# Varying a minibinder against an Escherichia coli DUF4145 protein

The target was a DUF4145 domain-containing protein from Escherichia coli.

Target sequence: MVILCRRVLDISTKKLLGDEAGKESLSQRIQMIYKKGLITEQMKEWAHIVRIDANKAVHTDEVFTPIEASQILSFTEMFLVYAFTLPAMVAARREQKRSDTASI

Starting binder: SEKEEIKRYFAEQEEAGIREMVEVARKHGIDAEESDFLAVTNSEAKTRKLDELLEKFKAKGLPEKAADEIVAIFIAIYPAIQYRLAN

The two are predicted to dock like this:
Amino acid sequence: MVILCRRVLDISTKKLLGDEAGKESLSQRIQMIYKKGLITEQMKEWAHIVRIDANKAVHTDEVFTPIEASQILSFTEMFLVYAFTLPAMVAARREQKRSDTASI
Amino acid sequence: SEKEEIKRYFAEQEEAGIREMVEVARKHGIDAEESDFLAVTNSEAKTRKLDELLEKFKAKGLPEKAADEIVAIFIAIYPAIQYRLAN
């Protein structure tokens, strides 16, 4: 589960950067989207926590508590809301206004 | 109304994305159905349910690249899913 949260961040940060994604690491992509103003400083810090915790899950026998796993999951989904859902809602409203204008 | 037009726009995005995820899985011999992905998109723990579904498909031979394609589609329709649940 934590590993999928990292994969979601990996794919989503590439989507946010588009052509700029290149061969950058997840750590570099998080910094790039922060510098572009696409996420807040707090979101950057949490994305790094998810990245680091996913590495621990791969390399250790350490078991995450249900609370720790829930926090990582909650952040990952909030990241999707902030970075994708809210901008898409704005874009959908603009698309409807353009369509209405073109119909007249 | 404008609100209903936005609802329809997002509903179409989600429907198309669910079909695309099914098609990716079926391309690799996985007997997936739209209901498998609807169980994910309607869950309170969507990322957990998606993980469970993809691990099941990987156990049946789904390549990691195909799992990544499904995740990419899920991310693309995530706004539509959230809009539907909020409205």

Every structure and every shift in binding described here was computed rather than measured.

## 1. Position 48

Grafting R to K at position 48 onto the starting binder left its predicted grip about the same. In the binder's third helix, R48 lay against the target's M1, and lysine did likewise. Both side chains are long and positive, which probably made them interchangeable. The starting design remained the current lead.

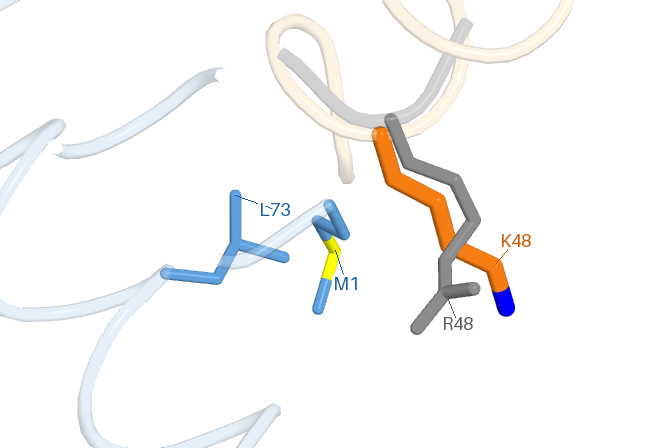
R to K at position 48, with the old side chain in gray, the new one in orange and target residues M1 and L73 in blue. Dashes in these pictures mark polar contacts in a single prediction; the discussion ignores those that don't recur across predictions.

## 2. Position 2

Once E to S at position 2 was introduced, the modelled interaction persisted almost unaltered. E2, in the binder's first helix, had formed a salt bridge with target R93, whereas serine touched target Q96. Binder E5 lost Q96, and binder Q82 lost target V81. The bridge seemed dispensable, but the change was not kept.

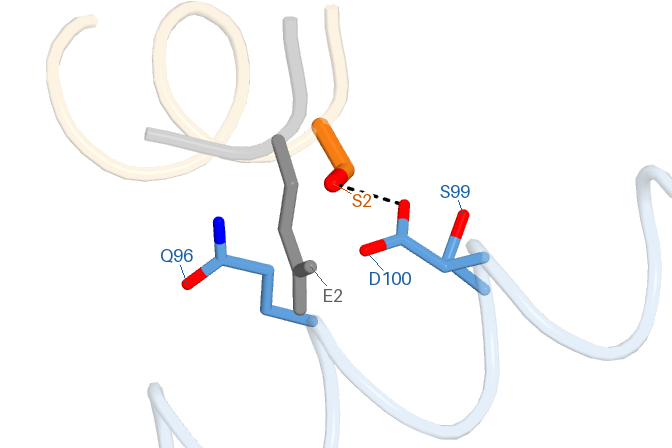
E to S at position 2 near target Q96, S99 and D100, with the old binder laid onto the new pose.

## 3. Position 10

The variant with F to M at position 10 was predicted to bind less tightly than the current lead. F10, in the first helix, had covered the target's nonpolar A88, M89 and A92. Methionine is also hydrophobic, though more flexible. This variant could not be placed reliably, so contacts did not explain the loss, and F10 stayed.

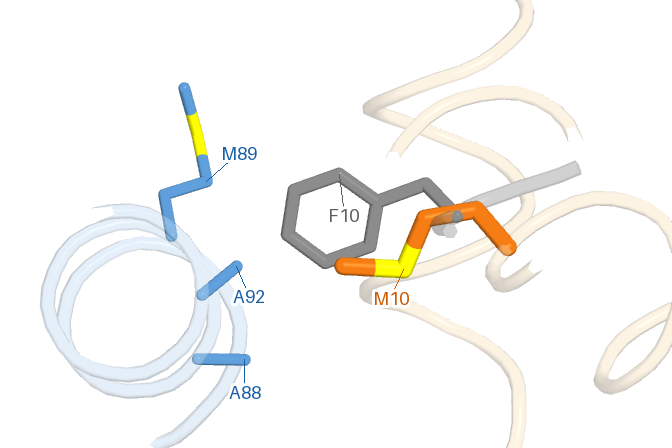
F to M at position 10 beside target A88, M89 and A92.

## 4. Position 75

Next came I to R at position 75, which gave a far looser predicted binder. From the fourth helix, I75 had nestled among target V8, I11, S12, K15, L80 and F84. The variant's pose was uncertain, but burying a charge in this largely hydrophobic site, near a lysine, would probably be costly. The change was dropped.

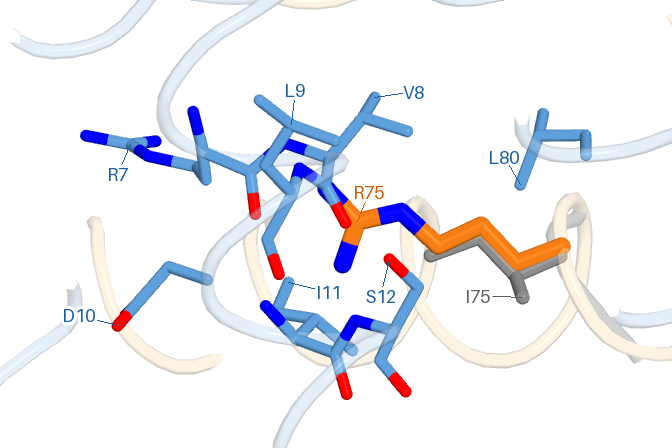
I to R at position 75, laid onto the earlier pose, with target R7, V8, I11, S12 and L80 among the residues drawn.

## 5. Positions 48 and 68

With R to M at position 48 and D to E at position 68, the computed hold loosened. Binder R48 had rested against target M1, while D68, in the fourth helix, had made a salt bridge with target R7 and touched I11. One change removed a charge and the other moved a charge outward. No dependable pose emerged, and neither could be blamed alone. Both were discarded.

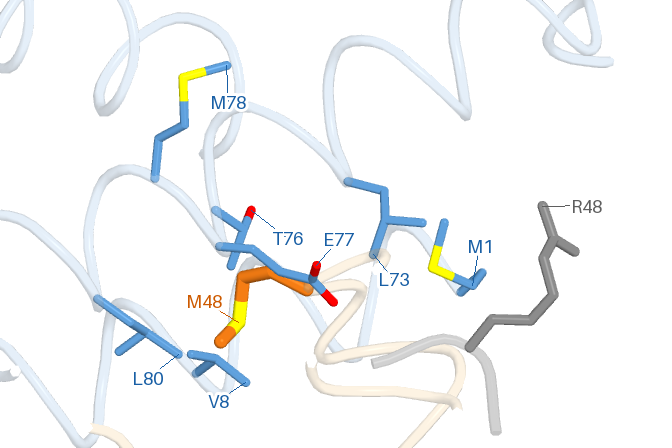
R to M at position 48, laid onto the earlier pose, with target M1, L73 and E77 among the residues drawn.

## 6. Position 44

Grafting E to R at position 44 onto the current lead left its predicted grip essentially unchanged. This binder loop residue only grazed target E77, before and after. Reversing a charge near an acid can create an attraction, but here the side chains were probably too loosely associated to benefit. E44 stayed.

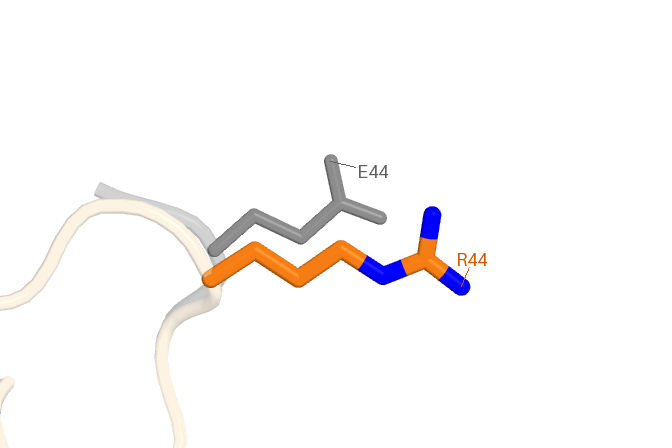
E to R at position 44, with no target residue near enough to be drawn.

## 7. Position 78

Once Y to R at position 78 was introduced, the predicted interaction weakened sharply. Y78, in the binder's fourth helix, had leaned on target L80. The variant found no trustworthy pose, but a flexible, charged side chain was presumably a poor substitute for a ring against leucine. The current lead stood.

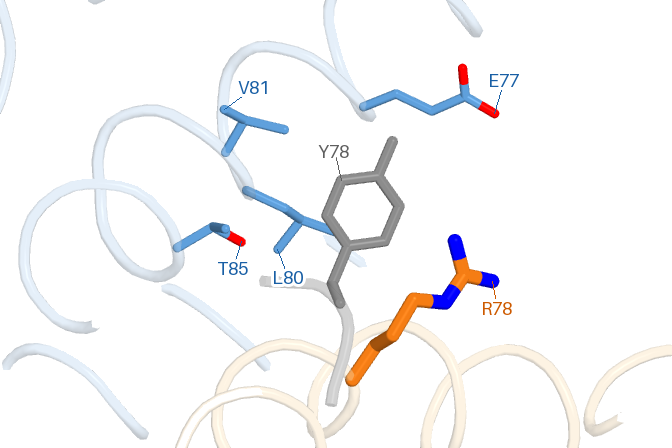
Y to R at position 78 beside target E77, L80, V81 and T85.

## 8. Position 47

The variant with T to D at position 47 was predicted to bind far less tightly. T47, in the third helix, had touched target L4 and L73 and hydrogen-bonded to target E77 through both backbone and side chain. The new pose was unresolved. Aspartate lacks threonine's methyl and hydroxyl groups and would likely repel E77, so it plausibly suited neither role. It was not kept.

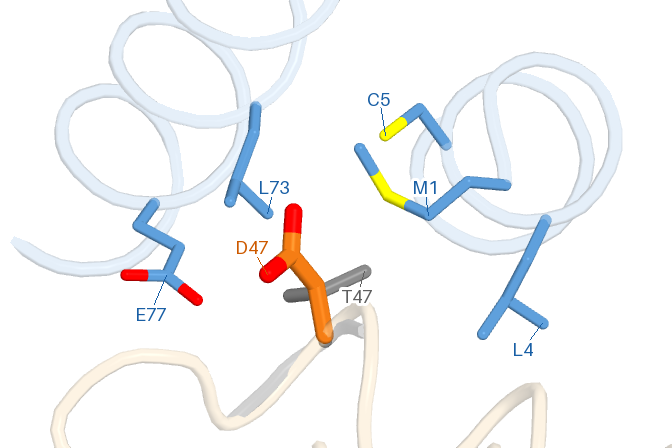
T to D at position 47, laid onto the earlier pose, with target M1, L4, C5, L73 and E77.

## 9. Position 68

The change evaluated next was D to K at position 68, and the result was a much looser binder in the model. Binder D68 had paired with target R7 and touched I11. Although the variant could not be positioned with confidence, lysine probably turned that attraction into repulsion. D68 was retained.

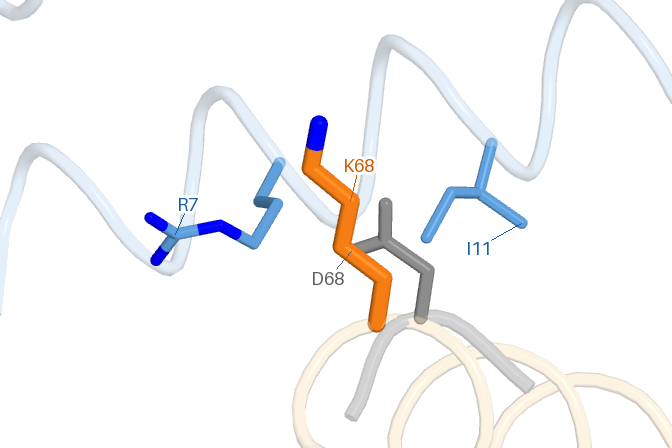
D to K at position 68 beside target R7 and I11.

## 10. Position 71

With V to F at position 71, the predicted hold slackened. V71, in the binder's fourth helix, had fitted against target V8 and I11. Phenylalanine preserved the hydrophobic character, so its bulk or rigid shape was the likelier problem, though no reliable pose showed this. The change was dropped.

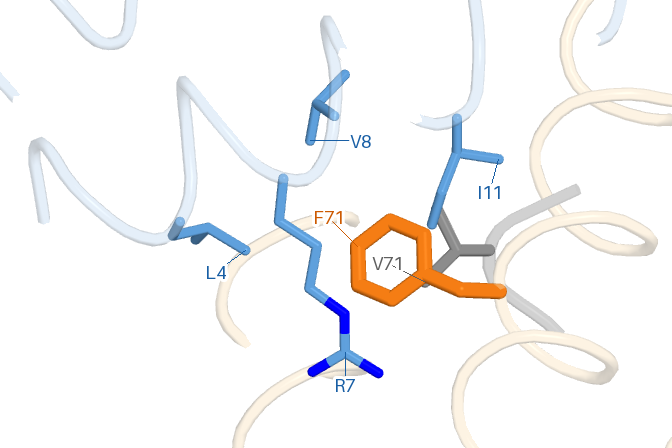
V to F at position 71 beside target L4, R7, V8 and I11.

## 11. Position 10

Grafting F to L at position 10 onto the current lead made little difference to its predicted grip. Leucine made no lasting contact where the ring had met target A88, M89 and A92. Binder E2, E5 and Q82 also lost target R93, Q96 and V81, respectively. The ring therefore seemed nonessential, and the contacts did not explain why leucine was tolerated when methionine was not. F10 stayed.

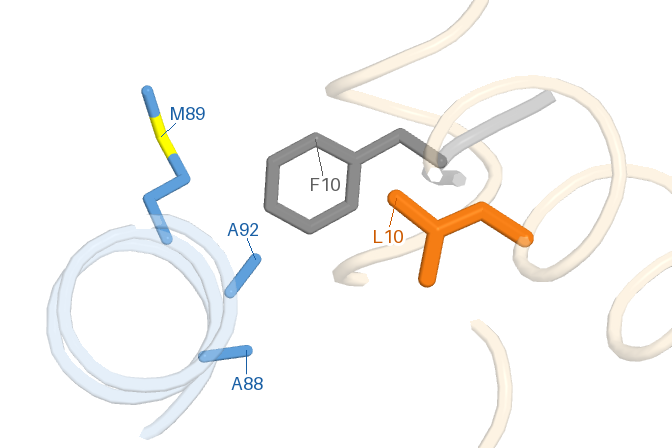
F to L at position 10 beside target A88, M89 and A92.

## 12. Position 71

Once V to I at position 71 was introduced, the modelled interaction strengthened. Isoleucine kept valine's contacts with target V8 and I11 and also reached L4. It has the same branching as valine with an extra carbon, which apparently filled space that could not comfortably take phenylalanine. This variant became the current lead.

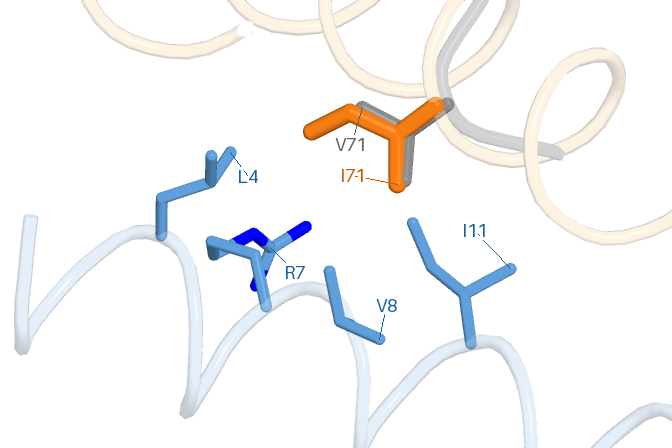
V to I at position 71 beside target L4, R7, V8 and I11.

## 13. Positions 72 and 78

The variant with A to S at position 72 and Y to F at position 78 was predicted to bind more tightly than the current lead. In the fourth helix, A72 had only brushed target I11 and K15, whereas serine hydrogen-bonded to K15. F78 kept the contact with target L80 and added E77. Elsewhere, binder L50 gained target L4, while binder I75 and Q82 lost target L80 and T85, respectively.

The new hydrogen bond, the less polar ring or both may have helped, since neither change was tried alone. Both were carried forward.

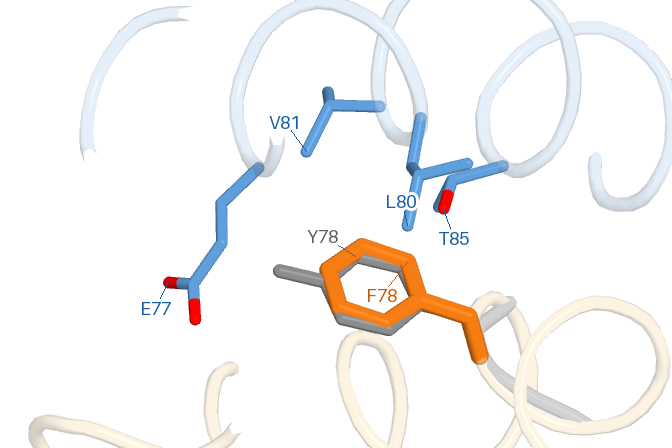
Y to F at position 78 beside target E77, L80, V81 and T85.

## 14. Position 83

Next came Y to T at position 83, which yielded a looser predicted binder. Y83, in the fourth helix, had lain against target M89, which the shorter threonine scarcely reached. Binder Y9 also lost target A92. Binder S72 gained a backbone hydrogen bond with target K15, and binder I75 and F78 gained target L80 and V81, but these additions apparently did not compensate. Y83 stayed.

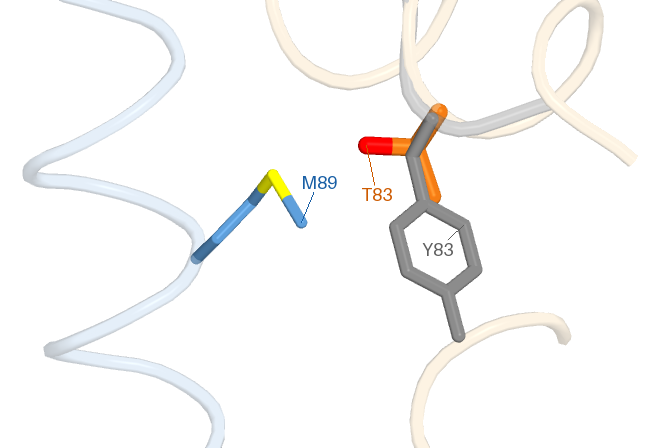
Y to T at position 83 beside target M89.

## 15. Positions 9 and 79

With Y to F at position 9 and P to L at position 79, the computed hold loosened greatly. Y9, in the first helix, had touched target A92, and P79, in the fourth, had sat against target F84, T85 and A88. Leucine may have crowded that site or altered the helix's shape, but the pose was uncertain and the changes were not separated. Neither was kept.

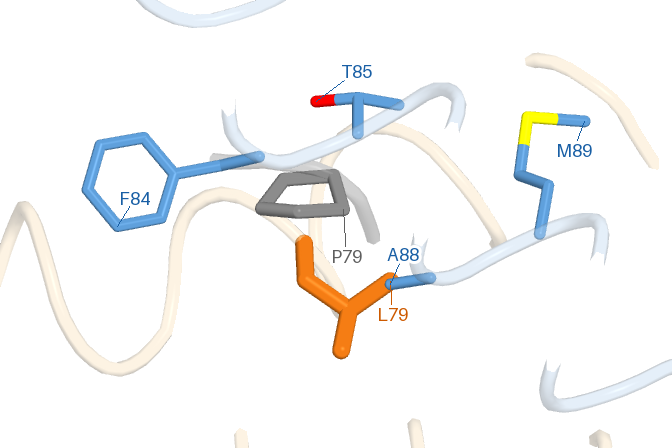
P to L at position 79 beside target F84, T85, A88 and M89.

## 16. Positions 68 and 79

Grafting D to E at position 68 and P to Y at position 79 onto the current lead greatly weakened its predicted grip, and no credible pose was found. Glutamate might have fitted the salt bridge with target R7 less well, or tyrosine might have overfilled proline's place against target F84, T85 and A88. Both positions had now featured in other losing pairs, which suggested sensitivity without proving it. The lead was unchanged.

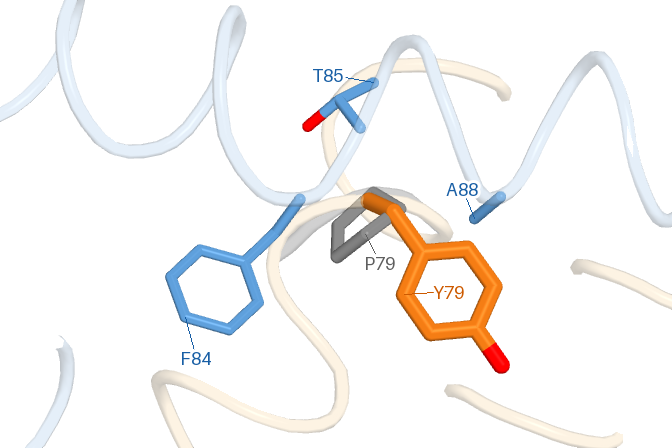
P to Y at position 79 beside target F84, T85 and A88.

## 17. Positions 9 and 45

Once Y to M at position 9 and A to Y at position 45 were introduced, the predicted interaction weakened. Methionine still touched target A92, and the loop tyrosine, like the alanine before it, only skimmed target E77. Binder K46 and S72 gained backbone hydrogen bonds with target E77 and K15, and binder T47 settled against E77. Meanwhile, binder F10 and L50 lost target A88 and L4. These mixed shifts gave no clear explanation, and both changes were dropped.

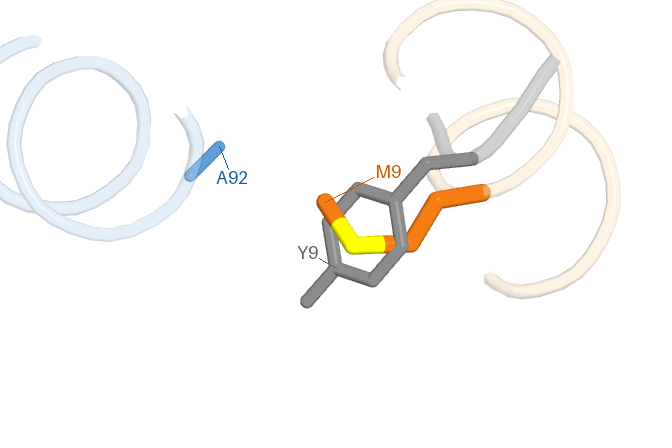
Y to M at position 9 beside target A92.

## 18. Position 82

The variant with Q to T at position 82 was predicted to bind more tightly than the current lead. Q82, in the fourth helix, had rested against target V81, whereas threonine hydrogen-bonded to target T85. A short side chain has little flexibility to lose on binding, which may have made that bond worthwhile. This variant became the current lead.

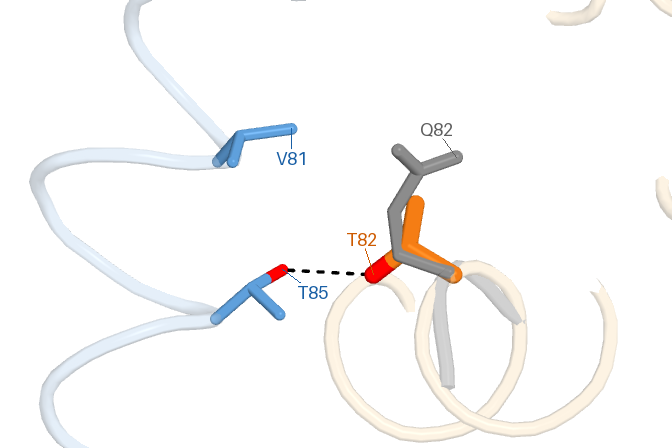
Q to T at position 82 beside target V81 and T85.

## 19. Position 75

The change I to R at position 75 was evaluated on this newer lead, and it produced a far looser predicted binder. I75 had still occupied the site lined by target V8, I11, S12, K15, L80 and F84, and the arginine variant again lacked a reliable pose. The nearby changes had apparently made the site no more hospitable to a large, charged residue. I75 stayed.

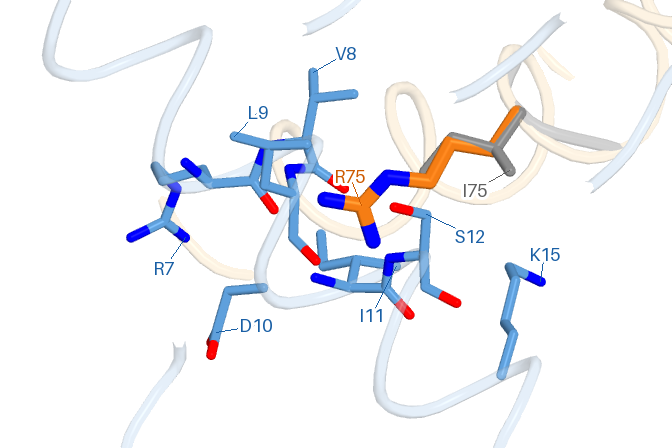
I to R at position 75, laid onto the earlier pose, with target R7, V8, I11, S12 and K15 among the residues drawn.

## The best design

The best design was variant 18, which carried V to I at position 71, A to S at position 72, Y to F at position 78 and Q to T at position 82, all in the fourth helix. It was predicted to bind far better than the starting design, with a confidently modelled interface.

Final binder: SEKEEIKRYFAEQEEAGIREMVEVARKHGIDAEESDFLAVTNSEAKTRKLDELLEKFKAKGLPEKAADEIISIFIAIFPAITYRLAN

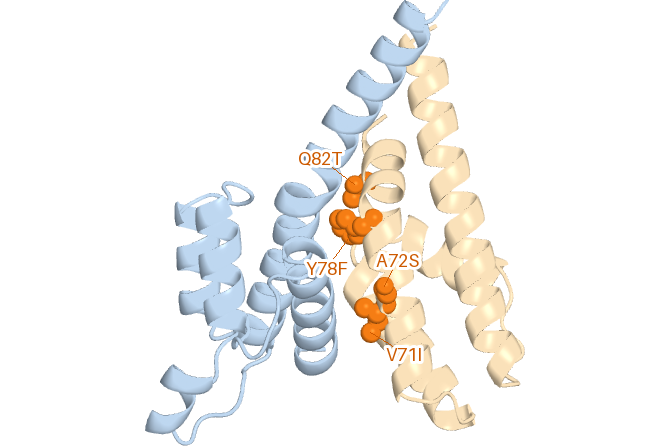
The whole final complex, with the target in pale blue, the binder in pale orange and the changed side chains as orange spheres.

## What this target wanted from a binder

The predictions favored a closely fitted hydrophobic face on the binder's fourth helix. Isoleucine suited position 71, against target L4, V8 and I11, and position 75, between target V8, I11, L80 and F84. Aromatic rings suited positions 78 and 83, against target L80 and M89. Keeping the compact P79 looked prudent, although it was never changed alone.

Around that face, the models favored short polar partners: binder T47 for target E77, binder D68 for target R7, and binder T82 for target T85. Binder S72, bonded to target K15, was favored together with F78. Positions 2, 44 and 48 each tolerated a substitution without predicted gain, and position 10 accepted leucine but not methionine.

Above all, the predictions argued against arginine at 75 or 78, aspartate at 47 and lysine at 68. Less strongly, they disfavored enlarging position 71 to phenylalanine or shrinking position 83 to threonine.